Interviewer: The target is a DUF424 domain-containing protein from Candidatus Altarchaeales, possibly just one domain of it: MVAACEKSLIGKTFKEGKITLKVTEGFYKGEEISEDKLLELLKKATIANLVGKPVDLAINHNLVDEDGVMEISGIKYAQIFVMK

The starting binder is a nanobody of 125 residues: QVQLVESGGGLVQAGGSLRLSCAASGSVSIINIFGWYRQAPGKQRELVAAINLAELELYADSVKGRFTISRGNAKNTVYLQMNSLSVEDTAVYYCAAIPMGRLGPFNPNPEYDYWGQGTQVTVSS

Predicted complex (target, then binder):
């Protein structure tokens, strides 16, 4: 499973309506990696959870449809299943 | 294939607290979404709270600030901490689950694949 977000979002909480998004260290903290490396990981992963800029990367490479993207207080979230 | 078993219900005085638990077992992969629903006598079943694998949380307005949903470390157990209970919270509480392998946005009323048998919560004045 891949969990990715830009570093500045880690530890923050975003709320909109009935939904709360918590970008917890336990779920998202990891190594800083390039976009190319993230794409490699996403193409090999069965499951990915993406917050912020990684969501845009996934959209631009057709790994998720825009209809599958949520936005919470301006922060994008997407969950991806990559079949192998 | 998946069995959901609720526990932690019971009788409590108004102003009190209860913690509900639900465990998924059987031929199960990781659960993506857990939901807690409740149904009072003569009323329709309503959403209380939901949480996904990434810990997006969703609450009904009537419980916001009083109830907290959470997941266990293994991700196949869900909890509902209920504080400041009132008589209006009296209901049968149901656990519901969507396994991994179903895509879709996290929303208030997804179609859940599995439901528990329910646990009674009764709040006395």
């Amino acid at each position: 499973m891949v969990a990715a977000c830009e570093k500045s979002l880690i530890g923050k909480t975003f709320k909109e309506g009935k939904i709360t998004l918590k970008v917890t260290e336990g779920f998202y903290k990891g190594e800083e990696i390039s976009e190319d490396k993230l794409l490699e990981l996403l193409k090999k992963a069965t499951i990915a959870n993406l917050v912020g800029k990684p969501v845009d990367l996934a959209i631009n490479h057709n790994l998720v449809d825009e209809d599958g993207v949520m936005e919470i207080s301006g922060i994008k979230y997407a969950q991806i299943f990559v079949m192998k | 294939q998946v069995q959901l078993v609720e526990s932690g219900g019971g009788l409590v005085q108004a102003g009190g607290s209860l913690r509900l638990s639900c465990a998924a077992s059987g031929s199960v992969s990781i659960i993506n979404i857990f939901g807690w629903y409740r149904q009072a006598p003569g009323k329709q079943r309503e959403l209380v709270a939901a949480i996904n694998l990434a810990e997006l949380e969703l609450y009904a307005d009537s419980v916001k600030g009083r109830f907290t949903i959470s997941r266990g470390n293994a991700k196949n157990t869900v909890y509902l901490q209920m504080n400041s209970l009132s008589v209006e919270d009296t209901a049968v509480y149901y656990c519901a689950a969507i396994p991994m392998g179903r895509l879709g946005p996290f929303n208030p009323n997804p179609e859940y694949d599995y439901w528990g048998q329910g646990t009674q919560v009764t709040v006395s004045s």

Where do they meet?

Designer: Every structure and outcome here is inferred from prediction, and nothing is measured. Numbering runs sequentially along each chain, with no antibody scheme. The binder's CDR2 pairs its backbone with target K18 and T20 and lays side chains against target I19, L21, F27, N49, M70 and Y77. CDR1 reaches target Q79, while CDR3 covers target I47, M70 and F81. Each mutant is compared with the running best, initially the starting design.

Interviewer: Binder A54, in CDR2, sits against target F27, N49 and Y77. What does A54V do?

Designer: It is predicted to weaken binding greatly, and no reliable bound arrangement emerges. Valine adds two methyl groups close to the backbone, probably more than this spot can hold.

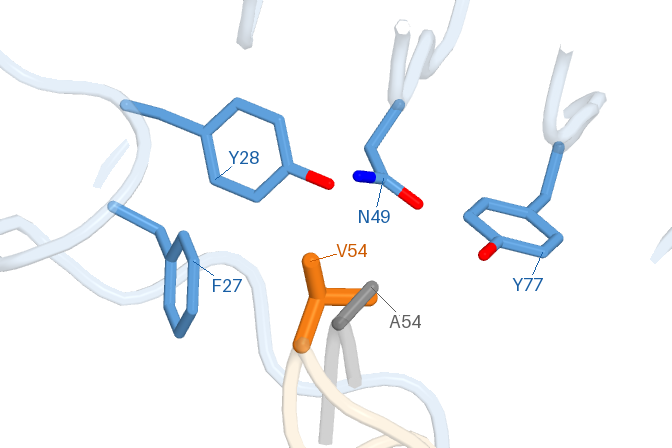
A54V is shown with the old side chain in gray, the new one in orange, and target F27, Y28, N49 and Y77 in blue. Dashes in these pictures mark polar contacts in a single prediction; some don't hold up in repeat predictions, and the text doesn't count them.

Interviewer: In CDR1, binder N32 hydrogen-bonds to target Q79. What about N32D?

Designer: The predicted effect is negative, and the binder's placement becomes uncertain. Aspartate keeps the size but adds a charge and cannot donate a hydrogen bond, which may suit target Q79 less well.

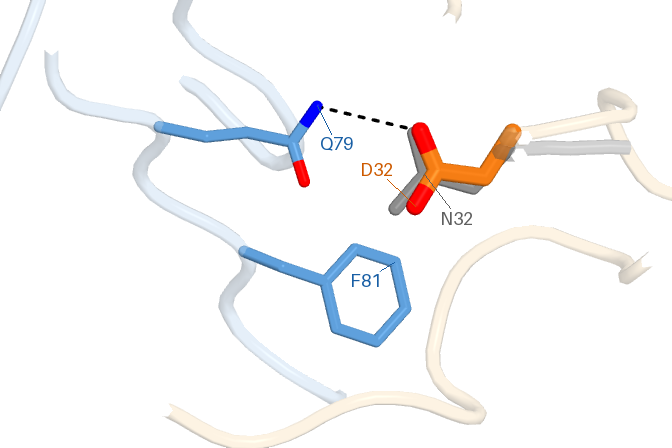
N32D is shown with target Q79 and F81.

Interviewer: Binder L56 in CDR2 touches target I19, L21, M70 and Y77, and binder M100 in CDR3 touches target I47 and F81. How do L56D and M100F fare together?

Designer: The mutant comes out behind in the prediction, with no dependable complex. Burying a charge among nonpolar side chains is a plausible cost, but the effects of the two changes cannot be separated.

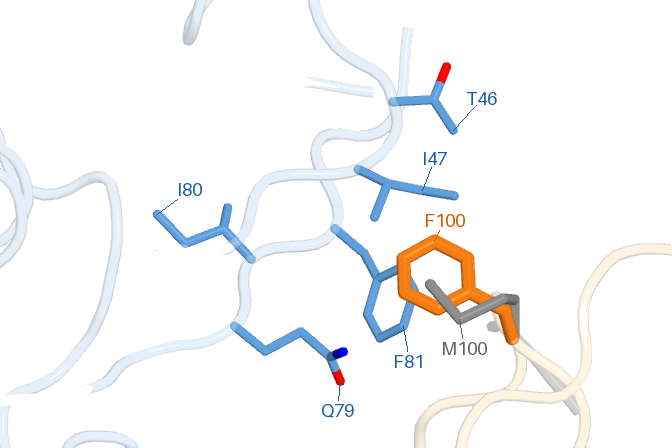
M100F is laid onto the earlier design's pose, with target T46, I47, Q79, I80 and F81.

Interviewer: And L56H alone, against that same cluster?

Designer: It is computed to be unfavorable, and its contacts cannot be assigned. Histidine's flat, polar ring is probably a poor substitute for leucine in such greasy surroundings.

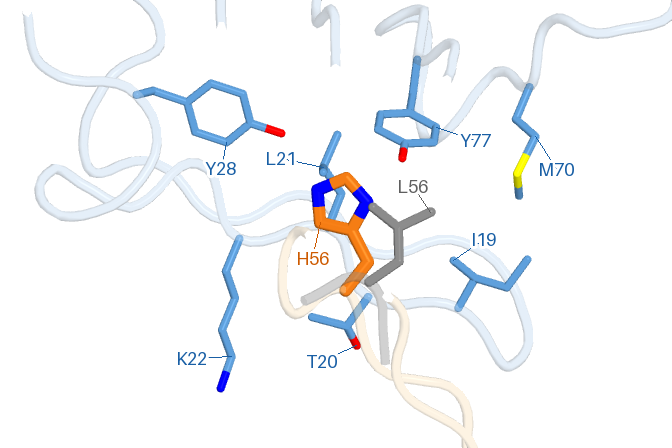
L56H is laid onto the earlier design's pose, with target I19, T20, L21, K22, Y28, M70 and Y77.

Interviewer: Binder R102, in CDR3, only grazes target F81. What happens with R102E?

Designer: The change is predicted to be harmful, leaving the binding mode unresolved. So faint a contact does not explain that, though reversing the charge might disturb the loop.

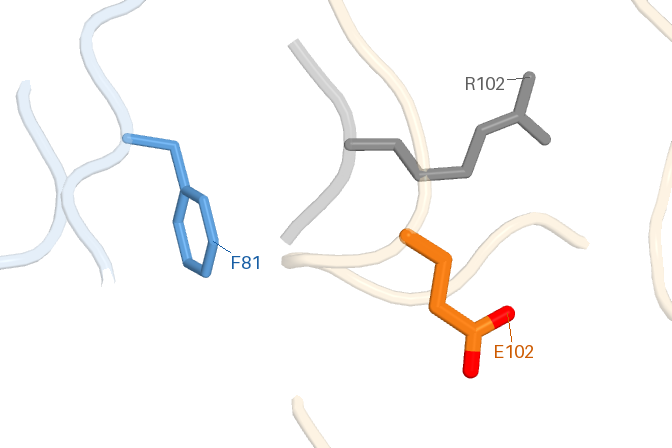
R102E is shown with target F81.

Interviewer: Binder F106, also in CDR3, rests on target M70, as binder L56 does. What if L56H is paired with F106I?

Designer: That mutant comes out far behind in the prediction and has no trustworthy placement. It fares worse than L56H alone, which suggests that replacing the phenylalanine adds a cost, at least in this combination.

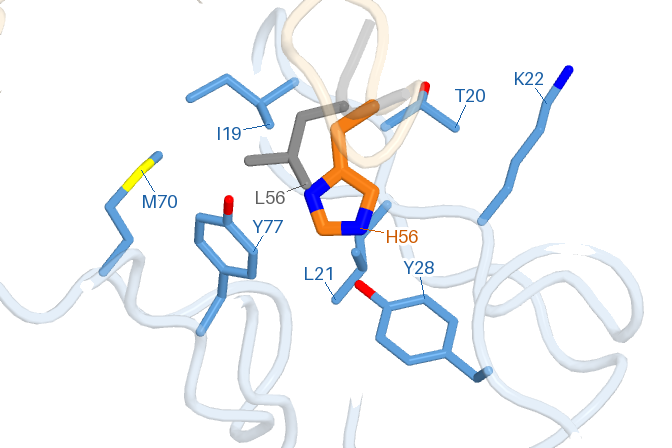
L56H from this mutant is laid onto the earlier design's pose, with target I19, T20, L21, K22, Y28, M70 and Y77.

Interviewer: Binder L103 in CDR3 leans on target F81. How does L103V compare?

Designer: It is predicted to be harmless, but brings no advantage, so leucine stays. Valine still reaches target F81, and a shorter nonpolar side chain seems sufficient.

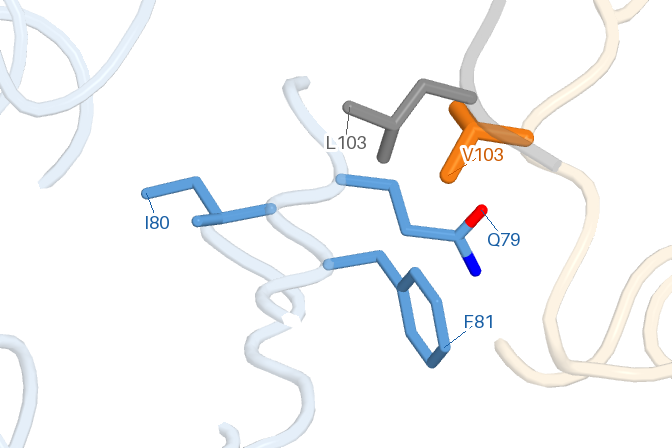
L103V is shown with target Q79, I80 and F81.

Interviewer: Back at binder N32, the partner of target Q79, what does N32H do?

Designer: The predicted effect is strongly negative, with no clear docking. Histidine can form hydrogen bonds, but its bulkier ring may put the donor and acceptor in unsuitable places.

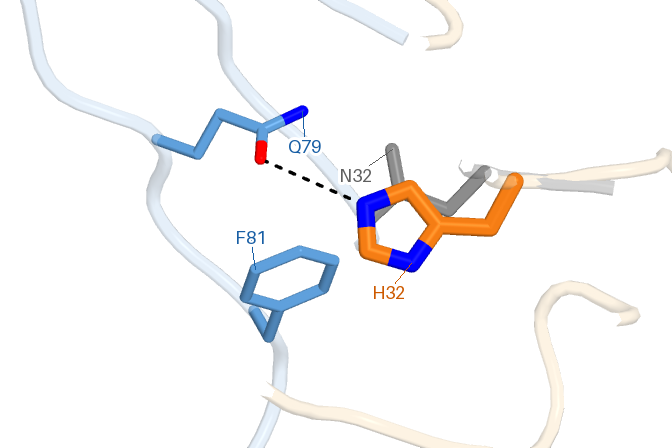
N32H is shown with target Q79 and F81.

Interviewer: And F106H, which puts a different ring at the binder's contact with target M70?

Designer: It is computed to be highly unfavorable, and the complex is poorly defined. Methionine generally sits well against a nonpolar aromatic face, which the smaller, polar histidine probably fails to supply.

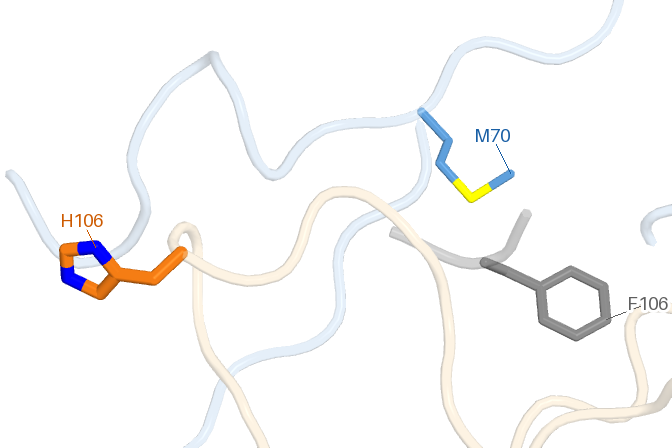
F106H is laid onto the earlier design's pose, with target M70.

Interviewer: What about R102F, where the binder's arginine just brushes target F81?

Designer: It is predicted to weaken binding, and no contacts can be read reliably. Both an acidic and an aromatic replacement lose ground, so arginine may contribute something that its contacts do not reveal.

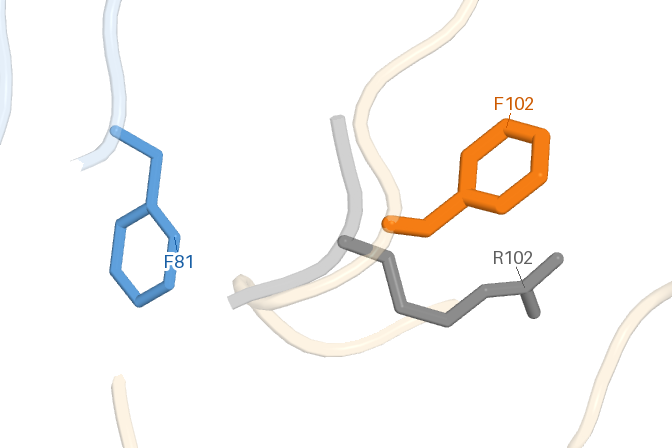
R102F is shown with target F81.

Interviewer: Binder L58 in CDR2 lies against target K18 and I19. What comes of L58M together with N32Q, at the hydrogen bond to target Q79?

Designer: The pair is predicted to be very harmful, and the binder finds no settled position. Glutamine holds its amide one carbon farther out, which could spoil that bond, but L58M may share the blame.

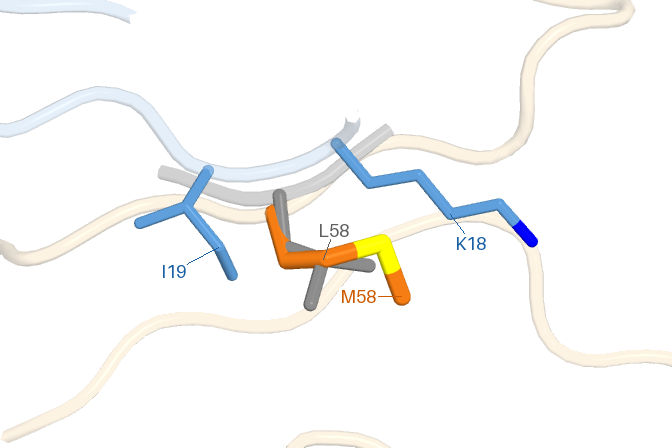
L58M is shown with target K18 and I19.

Interviewer: How does F106V fare in place of the binder's ring on target M70?

Designer: It comes out behind in the prediction, without a credible bound structure. Valine is nonpolar but short, so this position probably needs reach and surface area as well.

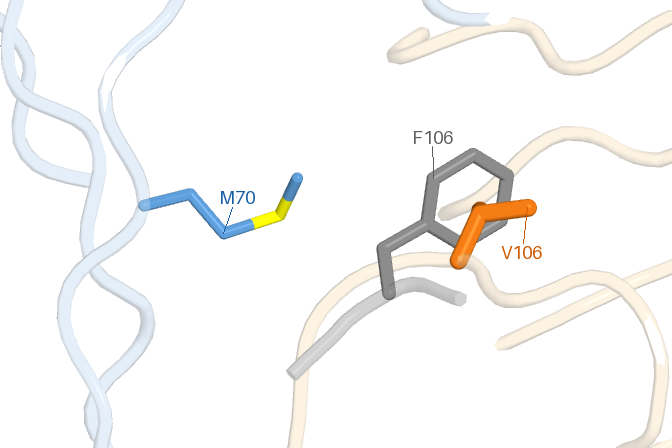
F106V is shown with target M70.

Interviewer: Binder A54 has its methyl group among target F27, N49 and Y77. What does A54G do?

Designer: It is predicted to strengthen binding greatly, and this mutant becomes the running best. The backbone of binder G54 hydrogen-bonds to target Y28 and N49. Elsewhere, binder E55 gains a hydrogen bond to target T24, and the binder's framework residue K75 meets target F27. Removing the methyl probably lets the loop settle closer, or adopt a backbone shape that glycine allows. Either reading fits the result for valine.

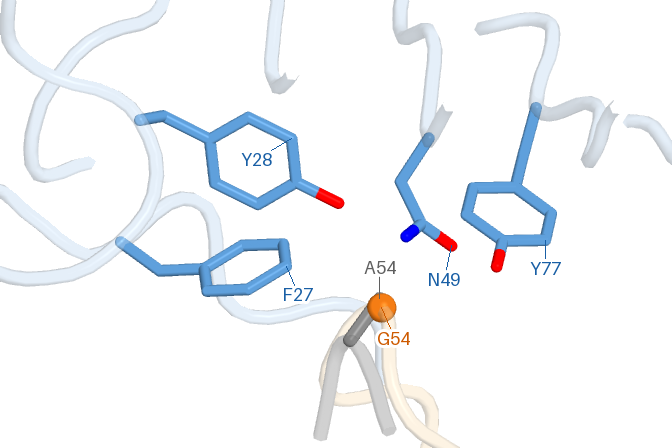
A54G is shown with target F27, Y28, N49 and Y77.

Interviewer: So binder G54 bonds to target Y28 and N49, and binder N32 to target Q79. What happens with N32R plus G54N?

Designer: The combination is computed to be strongly unfavorable, and its arrangement on the target is uncertain. Both changes add bulk at hydrogen-bonding positions, but this mutant alone cannot apportion the loss.

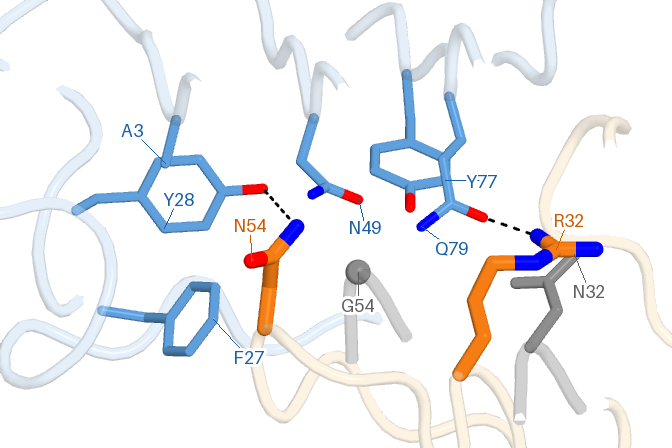
G54N and N32R are shown with target A3, F27, Y28, N49, Y77 and Q79.

Interviewer: And G54N by itself, at those same backbone bonds?

Designer: It too comes out far behind in the prediction, with no reliable placement, so this change is enough for a large loss. As with valine and alanine, the side chain probably obstructs the backbone's approach, even though this one is polar.

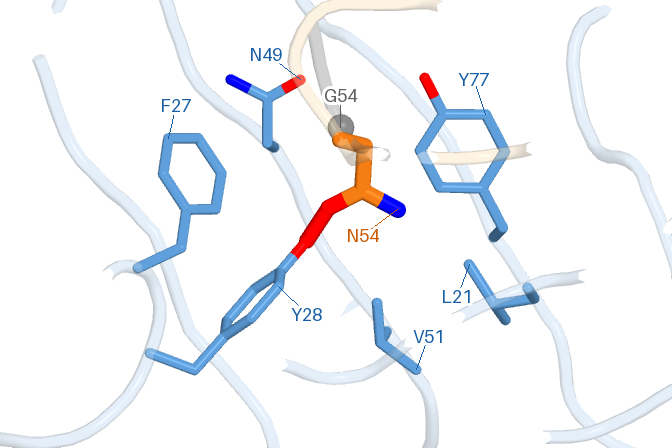
G54N is shown with target L21, F27, Y28, N49, V51 and Y77.

Interviewer: In the running best, binder Y59 in CDR2 has only marginal contact with target K18, as does binder G101 in CDR3 with target F81. What about Y59E with G101S?

Designer: The predicted effect is positive, and both changes join A54G in the running best. Binder E59 makes a backbone-to-backbone hydrogen bond with target K18, one that tyrosine also makes in the starting design, and binder S101 sits against target F81. Binder I30 gains contact with target I47, and binder M100 with target Q79, while binder K64 loses its hydrogen bond to the backbone of target G17. Serine may steady CDR3, and glutamate may suit the nearby lysine's charge, but neither change can be credited alone.

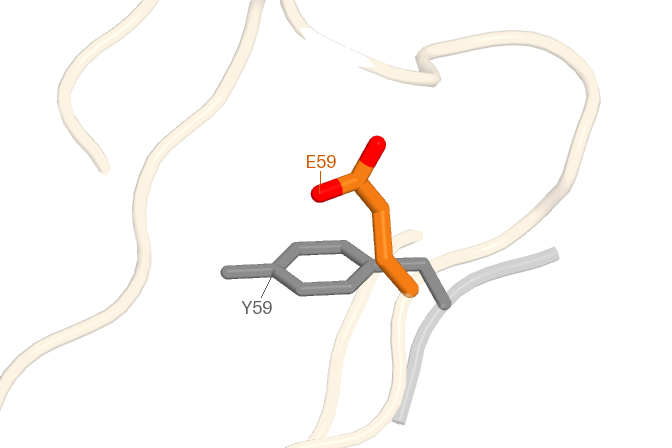
Y59E is shown, with no target residue close enough to be drawn.

Interviewer: Binder L56 still nestles among target I19, L21, M70 and Y77. How does L56K do?

Designer: It is predicted to weaken binding sharply, leaving no well-defined complex. Lysine has a long hydrocarbon stem, but its charged tip is probably costly to bury. That agrees with the mutants carrying histidine or aspartate here.

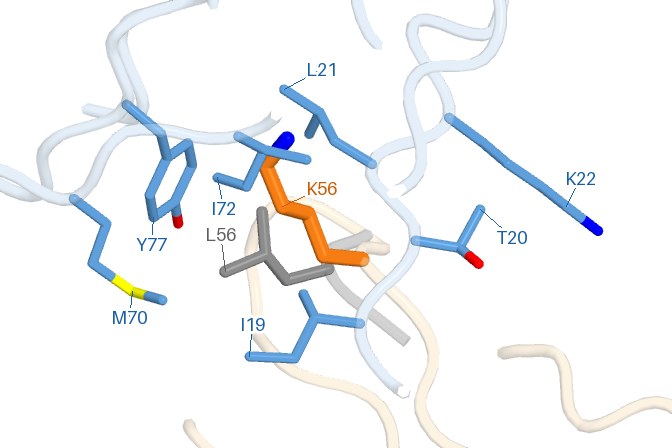
L56K is laid onto the earlier design's pose, with target I19, T20, L21, K22, M70, I72 and Y77.

Interviewer: Binder L53 in CDR2 touches target M1. What does L53Y do?

Designer: It comes out about level in the prediction, so leucine is kept. Tyrosine lies against target F27 and I47 instead, while binder E55 loses a backbone hydrogen bond with target K22. The gains and losses may simply cancel.

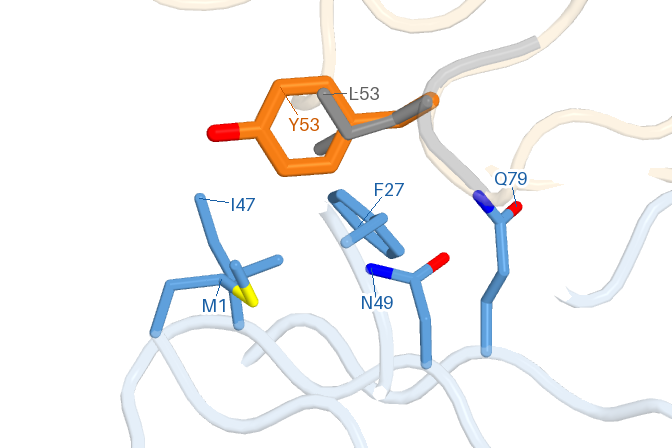
L53Y is shown with target M1, F27, I47, N49 and Q79.

Interviewer: Binder N52 in CDR2 hydrogen-bonds to target Y77. What about N52D?

Designer: It is computed to be favorable and is carried into the running best. Binder D52 keeps the hydrogen bond and also presses against target Y77. Binder L56 adds contact with target I72, binder L58 regains target K18, and binder F106 reaches target I19. A carboxylate is a strong acceptor for a tyrosine hydroxyl, which may help seat the surrounding residues. The same substitution is unfavorable at binder position 32, so its value appears to depend on the partner.

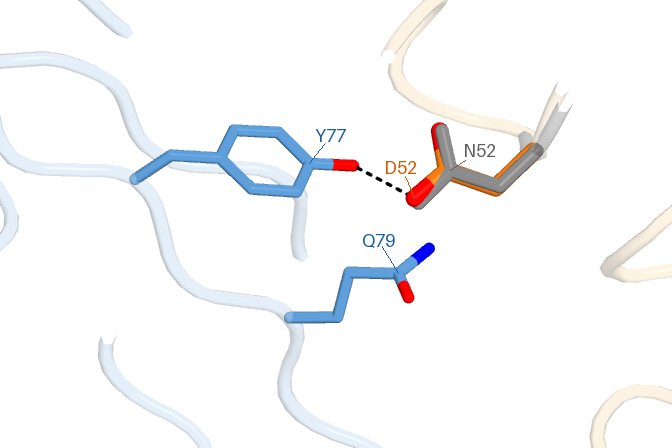
N52D is shown with target Y77 and Q79.

Interviewer: Which design is best overall?

Designer: The one carrying N52D, A54G, Y59E and G101S. It comes out far ahead of the start in the prediction, with a confidently modelled interface. Its sequence is: QVQLVESGGGLVQAGGSLRLSCAASGSVSIINIFGWYRQAPGKQRELVAAIDLGELELEADSVKGRFTISRGNAKNTVYLQMNSLSVEDTAVYYCAAIPMSRLGPFNPNPEYDYWGQGTQVTVSS

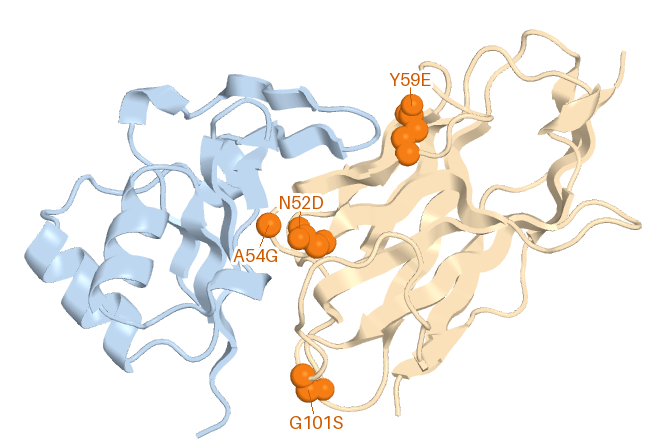
The whole final complex is shown with the target in pale blue, the binder in pale orange, and the side chains that differ from the start as orange spheres.

Interviewer: What does this target want from a binder?

Designer: The predictions favor a CDR2 that fits closely, with binder E55, E57 and E59 pairing their backbones with target K22, T20 and K18. Salt bridges accompany that pairing, from binder E57 to target K22 and from binder D61 to target K18. Within CDR2, they favor glycine at 54 so the backbone can reach target Y28 and N49, leucine at 56 for the target's nonpolar cluster, and aspartate at 52 facing target Y77.

In the other loops, they favor asparagine at binder 32 for target Q79, phenylalanine at binder 106 for target M70 and I19, and nonpolar cover for target F81 from binder M100 and L103. Binder E59 and S101 are supported only as a pair, and binder R102 is preferred for reasons that remain unclear. There is some freedom for tyrosine at binder 53 and valine at binder 103. The predictions argue against giving the binder a side chain at 54, a polar or charged residue at 56, a larger or acidic one at 32, or a smaller or more polar one at 106.